The target was profilin, from the saccharomyceta group of fungi.

Target sequence: MSWNQYTEGIVATGKLDKAAIYSAAGDSLWAETGGFQIAQQEITTIAGGYADPSQLQAHGLHVEGKKYFLLRADDRSIYAKQDDQGIVAVKTKQAIIIAHYPSGVQAQEATAVVEKWADYLIGVGY

Starting minibinder: SLEAFLREQIEEEEERLRRAIEEGRSEAYIEIFRSHNRALREFYERVRRAGGDAEELRRIRRELLDHMAAFMLRLAQEEAAQQ

Co-folded model of the target and the binder:
């Protein structure tokens, strides 16, 4: 199965400019759009934040070496922002979909896209 | 269940198609939804015919996920073209 079509579809909406999909534990990269370079420690911390958000609450969320302020962290959804841009990371049974939205995009539009793609994975059984 | 998911998706996407027609969207836009809805119904029937066959259901899940990705990509491309 090629997950590249999934990340490409997310970016094609125009609401996210970078996307990646990891295993739910954050230890395996399934796909990424070019240039979305998330460090292993960054995704490991995010993956742990669904069950225990304390690290994200204390230190913020880091992606590509940039710090984002945490807006929400629950068992499924982690949202964070830096100025007018942000990160959306949504966990399914087997995966984490993580994407970046640039300045000029409304956060609600970006999060709705990622949540919809997560719904598809969940509904199909992933 | 996969059957329940498809039933829900068919209902939701039929409503989106109805709205697109009422709003007078282009023929190209409307055809994206018509094609998608036909595919969803075909997947739904395949799930019912599978009768709990785990290997066939695994194939259907993979194919359905690929279809969903292609549909969303095609829709995003059409939305951009109409702007």
């Amino acid at each position: 199965m090629s997950w590249n079509q999934y990340t490409e579809g997310i970016v094609a909406t125009g609401k996210l400019d970078k996307a990646a999909i990891y295993s739910a534990a954050g230890d395996s990269l399934w796909a990424e759009t070019g240039g979305f370079q998330i460090a292993q420690q960054e995704i490991t911390t995010i993956a742990g934040g669904y069950a225990d958000p304390s690290q994200l609450q204390a230190h913020g969320l880091h992606v590509e070496g940039k710090k984002y302020f945490l807006l929400r962290a629950d068992d499924r959804s982690i949202y964070a922002k830096q100025d007018d841009q942000g990160i959306v990371a949504v966990k399914t049974k087997q995966a984490i979909i993580i994407a970046h939205y640039p300045s000029g995009v409304q956060a609600q539009e970006a999060t709705a896209v990622v949540e919809k793609w997560a719904d598809y994975l969940i509904g199909v059984g992933y | 269940s996969l059957e329940a998911f498809l039933r829900e998706q068919i209902e939701e996407e039929e409503e989106r198609l109805r709205r697109a027609i009422e709003e007078g969207r282009s023929e190209a836009y409307i055809e994206i939804f018509r094609s998608h809805n036909r595919a969803l119904r075909e997947f739904y029937e395949r799930v019912r015919r599978a009768g709990g066959d785990a290997e066939e259901l695994r194939r259907i899940r993979r194919e359905l996920l690929d279809h969903m990705a292609a549909f969303m990509l095609r829709l995003a491309q059409e939305e951009a073209a109409q702007q």

Every structure and every verdict on binding here came from prediction, and none from measurement.

## Variant 1

We began with Gln9→Phe/His36→Phe in the binder, and computed binding went down. On our first helix, Gln9 had only grazed the target's Lys116 and Tyr120, whereas the new ring rested on Tyr120. Position 36 had no lasting contact either way. The added packing didn't explain the loss.

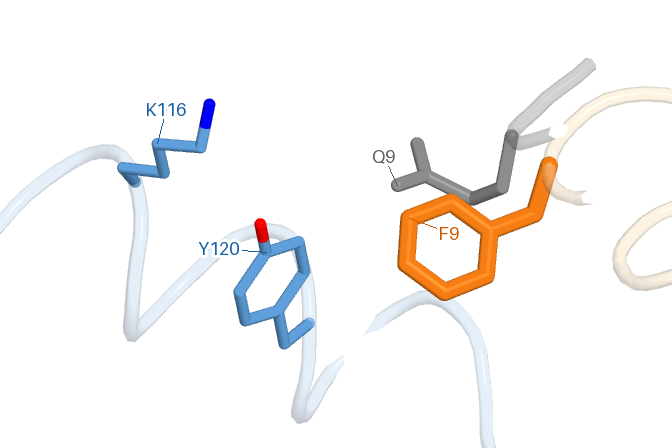
Gln9→Phe near the target's Lys116 and Tyr120, with the old side chain gray, the new one orange and target residues blue. Dashes in these pictures mark polar contacts in a single prediction; the text goes by what most predictions agree on, which may be fewer bonds.

## Variant 2

Gln9→Arg/Leu65→Ile/Ala69→Pro was expected to hurt. Arg9 held no contact. On our third helix, Leu65 had nestled among the target's Trp3, Tyr6, Leu121, Val124 and Tyr126; isoleucine reached Met1 but let go of Leu121. Pro69 kept alanine's partners, while our Met72 lost the target's Tyr120. Proline may have strained the helix, though no swap was tested alone.

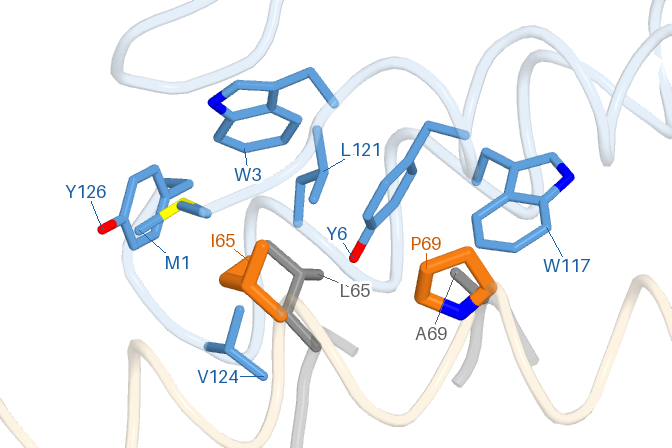
Leu65→Ile/Ala69→Pro amid target residues including Trp3, Tyr6, Trp117 and Leu121.

## Variant 3

His67→Met made no real difference to predicted binding. Neither side chain engaged profilin steadily, so we kept the starting design as our baseline.

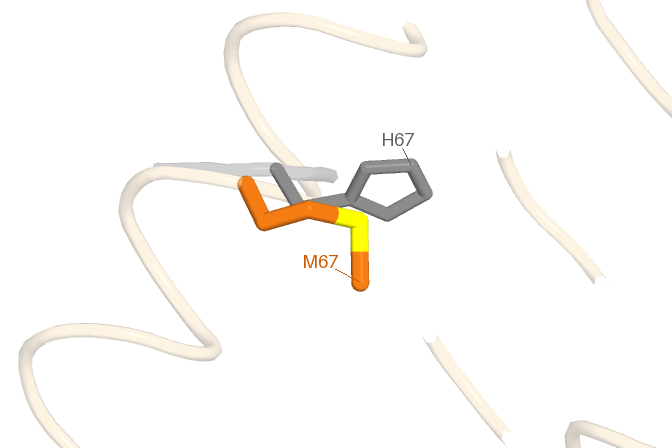
His67→Met, with no target residue near enough to draw.

## Variant 4

With Met72→Phe/Ala76→Leu came a large predicted loss. Met72 had lain against the target's Trp117 and Tyr120, and Ala76 against Ala12 and Thr13. Now the binder couldn't be placed reliably. Both swaps added bulk, so crowding was plausible, but we couldn't say where.

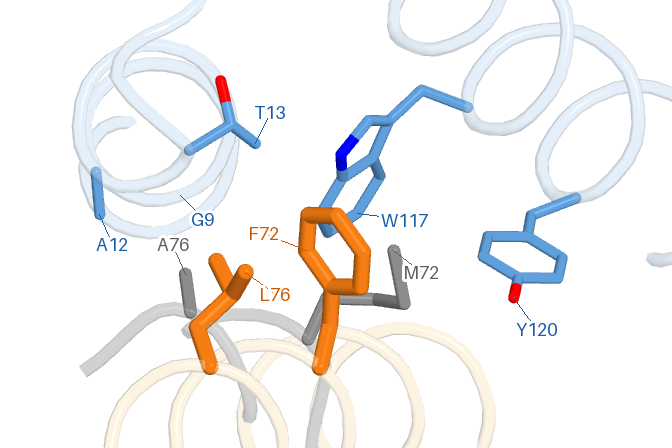
Met72→Phe/Ala76→Leu by the target's Ala12, Thr13, Trp117 and Tyr120.

## Variant 5

Leu65→Phe/Ala69→Ile/Ala76→Lys came out far behind in the prediction, leaving no trustworthy complex. All three enlarged the contact face of our third helix. Ala69 had sat against the target's Gln5, Tyr6 and Trp117, and isoleucine there, or lysine at 76, may have held the helix away.

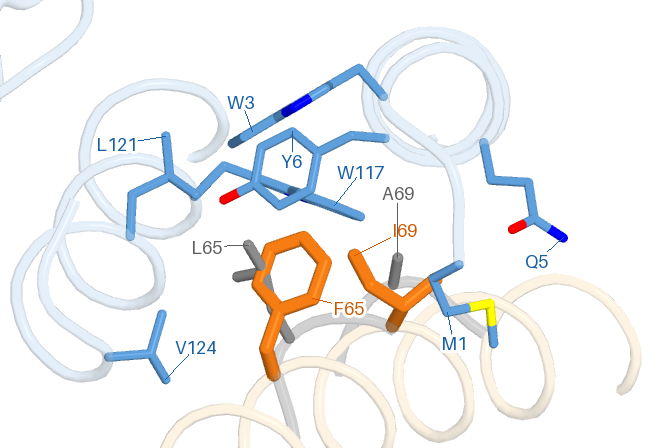
Leu65→Phe/Ala69→Ile near target residues including Trp3, Gln5, Tyr6 and Trp117.

## Variant 6

Next, Gln9→Glu/Glu12→Lys was predicted to diminish binding. Glu9 gained a hydrogen bond to the target's Tyr120, but reversing the charge at 12 removed our salt bridge to its Lys116. That probably cost more than the new bond returned.

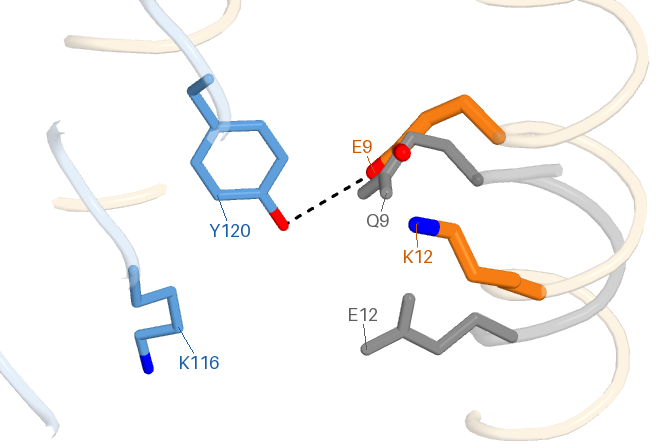
Gln9→Glu/Glu12→Lys beside the target's Lys116 and Tyr120.

## Variant 7

Leu65→Phe/Ala69→Gly was predicted to boost binding, and became the baseline. Phe65 kept all of leucine's partners and added the target's Met1 and Ser2, plus a backbone hydrogen bond to Tyr6. Gly69 only brushed Gln5 and Tyr6, while our Met72 and Leu73 picked up Tyr6 and Gln5, respectively. Recall that Phe65 had fared badly alongside Ile69 and Lys76. Perhaps the big ring needed small neighbors to settle in.

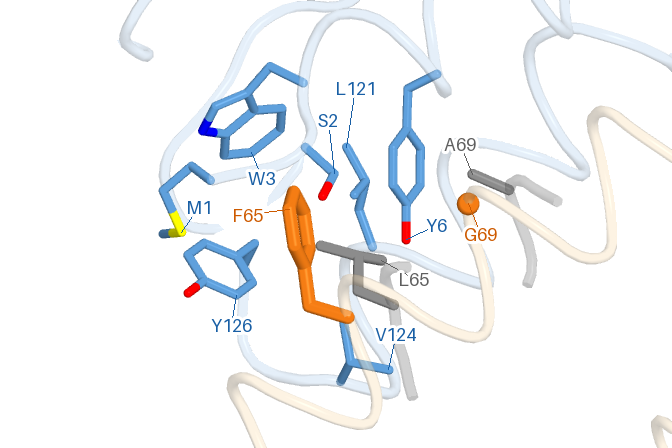
Leu65→Phe/Ala69→Gly among target residues including Met1, Ser2, Trp3 and Tyr6.

## Variant 8

Computed binding fell steeply with Phe5→Val/Leu73→Val/Ala80→Leu. Phe5 had covered the target's Gly123 and Val124, Leu73 had covered Gln5, Glu8 and Gly9, and Ala80 had skimmed Ala12. No dependable arrangement emerged. Valine is shorter and less suited to helices, so two supports may have weakened together.

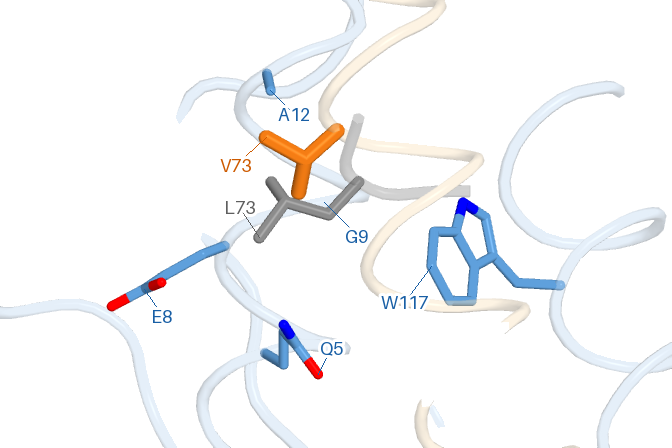
Leu73→Val facing the target's Gln5, Glu8, Gly9, Ala12 and Trp117.

## Variant 9

Leu2→Thr/Leu64→Phe/Leu73→Arg was expected to hurt badly, and its position on profilin was uncertain. Leu2 had hardly met the target's Gly123, but Leu64 had leaned on Val124, and Leu73 on the stretch around Gly9. A bulkier ring or a charge may have spoiled those snug fits.

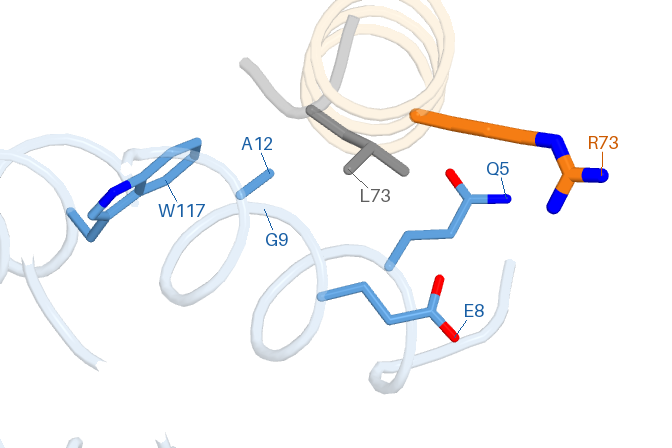
Leu73→Arg opposite the target's Gln5, Glu8, Gly9, Ala12 and Trp117.

## Variant 10

Phe5→Val/Glu13→Ile also brought a large predicted loss. Val5 still touched the target's Gly123 but no longer reached Val124, and our Arg61 lost its hydrogen bond to the Val124 backbone. Ile13 gave up glutamate's faint touch on Tyr120. Both variants with Val5 had now done poorly, suggesting that the ring's reach mattered.

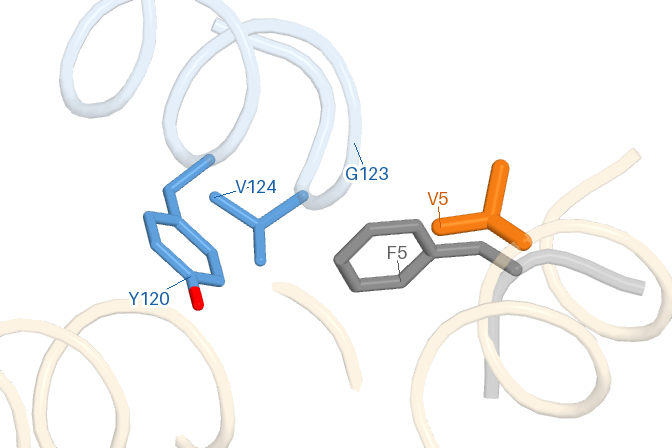
Phe5→Val next to the target's Tyr120, Gly123 and Val124.

## Variant 11

For Glu13→Asp/Phe65→Tyr/Ala80→Gly, computed binding dropped sharply, with no credible complex to inspect. Positions 13 and 80 had been marginal contacts, whereas Phe65 had occupied a largely hydrophobic pocket on the target. Burying a hydroxyl there may have been costly, although aspartate and glycine can also weaken helices.

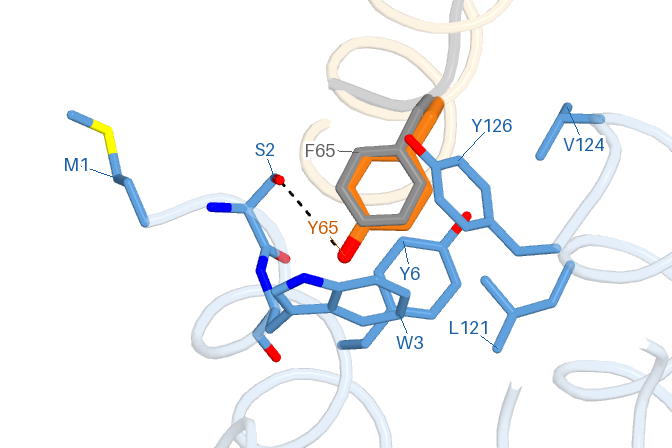
Phe65→Tyr surrounded by target residues including Trp3, Tyr6, Leu121 and Tyr126.

## Variant 12

Ala70→Glu/Met72→Phe/Ala80→Arg came out ahead in the prediction, and we carried all three forward. Phe72 met the same target aromatics as methionine, Tyr6, Trp117 and Tyr120, perhaps fitting them more closely. Glu70 just skimmed the target's Gln5, and Arg80 its Glu8. Our Arg61 moved its hydrogen bond to the backbone of Gly123. No swap could claim the gain alone, but Phe72 was evidently acceptable here, with position 76 still alanine.

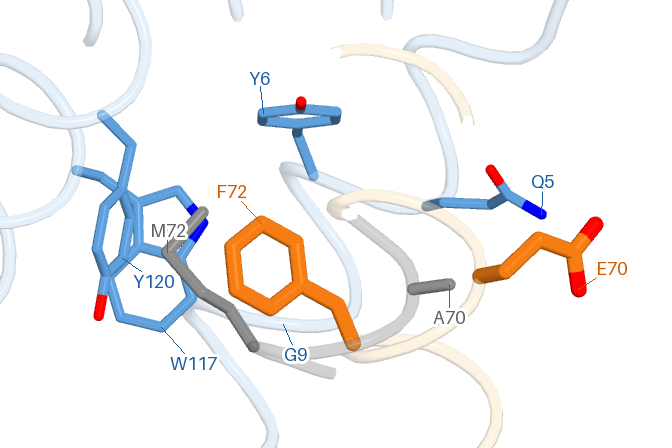
Met72→Phe/Ala70→Glu near the target's Gln5, Tyr6, Trp117 and Tyr120.

## Variant 13

Glu12→Val/Gly69→Pro/Glu70→Ala fell far behind in the prediction. Val12 couldn't form the salt bridge to the target's Lys116, and Ala70 lost a light touch on Gln5. Pro69 pressed on Gln5, Tyr6 and Trp117, but our Phe65 lost Val124 and our Phe72 lost Tyr6. Filling the space at 69 may have dislodged the rings on either side.

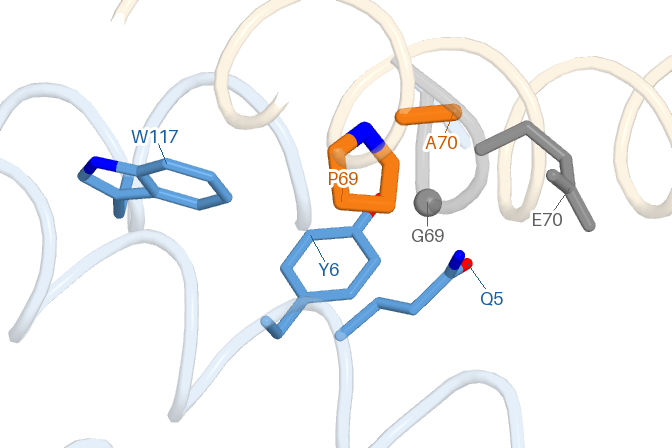
Gly69→Pro/Glu70→Ala by the target's Gln5, Tyr6 and Trp117.

## Variant 14

The single swap Met68→Gly gave a predicted gain and became the baseline. Methionine had rested on the target's Tyr120; glycine scarcely reached it or Tyr6. Elsewhere, our Phe5 gained packing on the target's Val124 and our Arg61 bonded to that residue's backbone again, though Phe65 lost contact with it and our Arg16 neared the like-charged Lys116. Glycine usually destabilizes a helix, but removing bulk here may have let the binder sit better.

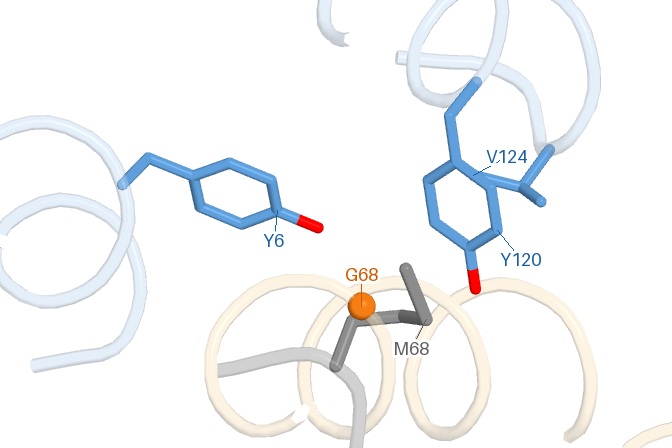
Met68→Gly near the target's Tyr6, Tyr120 and Val124.

## Variant 15

Gln9→Phe/Glu70→Arg/Phe72→Met left computed binding about level, so the baseline stayed. Phe9 lay on the target's Tyr120, and Arg70 grazed Gln5 as glutamate had. Met72 kept Trp117 but traded Tyr6 and Tyr120 for Gly9 and Ile10, while our Phe71 reached Trp117. Gains and losses may have canceled.

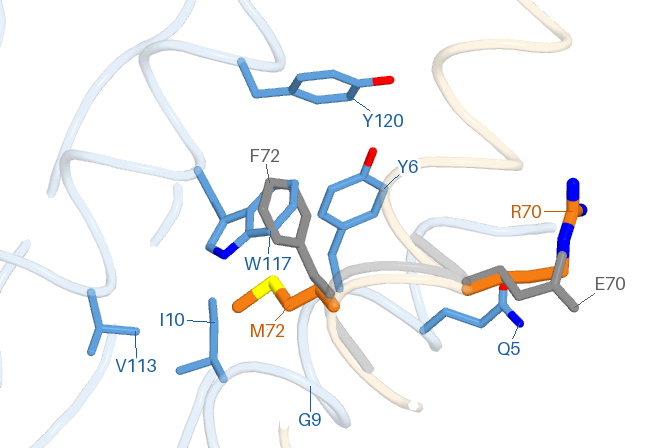
Phe72→Met/Glu70→Arg amid target residues including Tyr6, Gly9, Ile10, Trp117 and Tyr120.

## Variant 16

Asn37→Ile was expected neither to help nor to hurt, and wasn't kept. This position on our second helix had no lasting contact with profilin in either form.

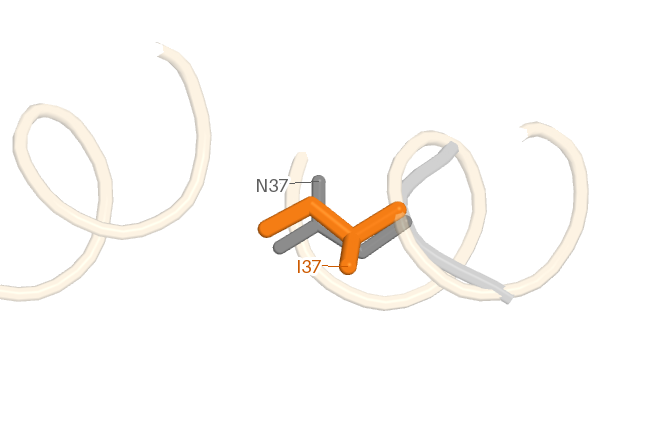
Asn37→Ile, with no target residue within drawing range.

## What profilin asked of a binder

The best design was variant 14, carrying Leu65→Phe/Met68→Gly/Ala69→Gly/Ala70→Glu/Met72→Phe/Ala80→Arg. It came out far ahead of the start in the prediction, with a confidently modelled interface.

Final binder: SLEAFLREQIEEEEERLRRAIEEGRSEAYIEIFRSHNRALREFYERVRRAGGDAEELRRIRRELFDHGGEFFLRLAQEERAQQ

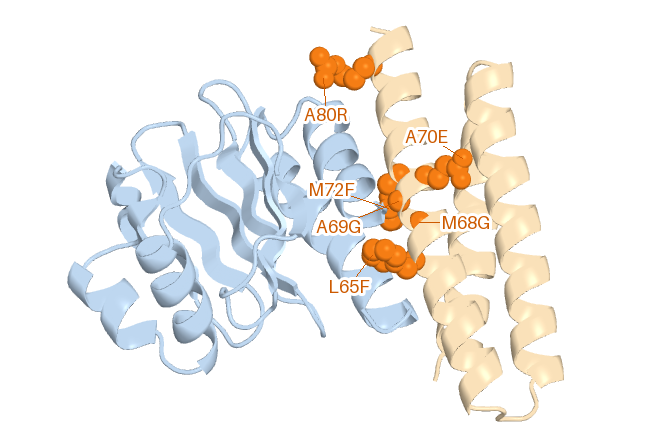
The whole final complex, with profilin pale blue, the binder pale orange and side chains changed from the start as orange spheres.

The predictions favored a third helix that combined large hydrophobic side chains with very small ones. Our Phe65 filled the pocket of the target's Trp3, Tyr6, Leu121 and Tyr126, and our Phe72 met Tyr6, Trp117 and Tyr120, though methionine also served there in one combination. Between them, glycine suited 68 and 69, with only the swap at 68 tested alone. Farther along, our Leu73 covered the target's Glu8 and Gly9, and a small Ala76 fitted against Ala12 and Thr13.

Around the target's Val124, the favored designs kept Phe5 and Leu64 for packing and Arg61 for a backbone hydrogen bond. Opposite its Lys116 they kept negative charge, with Glu12 and Glu13 both forming salt bridges in the final model.

As for what to avoid, the predictions went against variants with proline or isoleucine at 69, larger residues at 76, valine at 5, tyrosine at 65, or replacements for Glu12 or Leu73, always in company with other swaps. Single swaps away from the interface changed little, and extra contacts alone did not guarantee a predicted gain.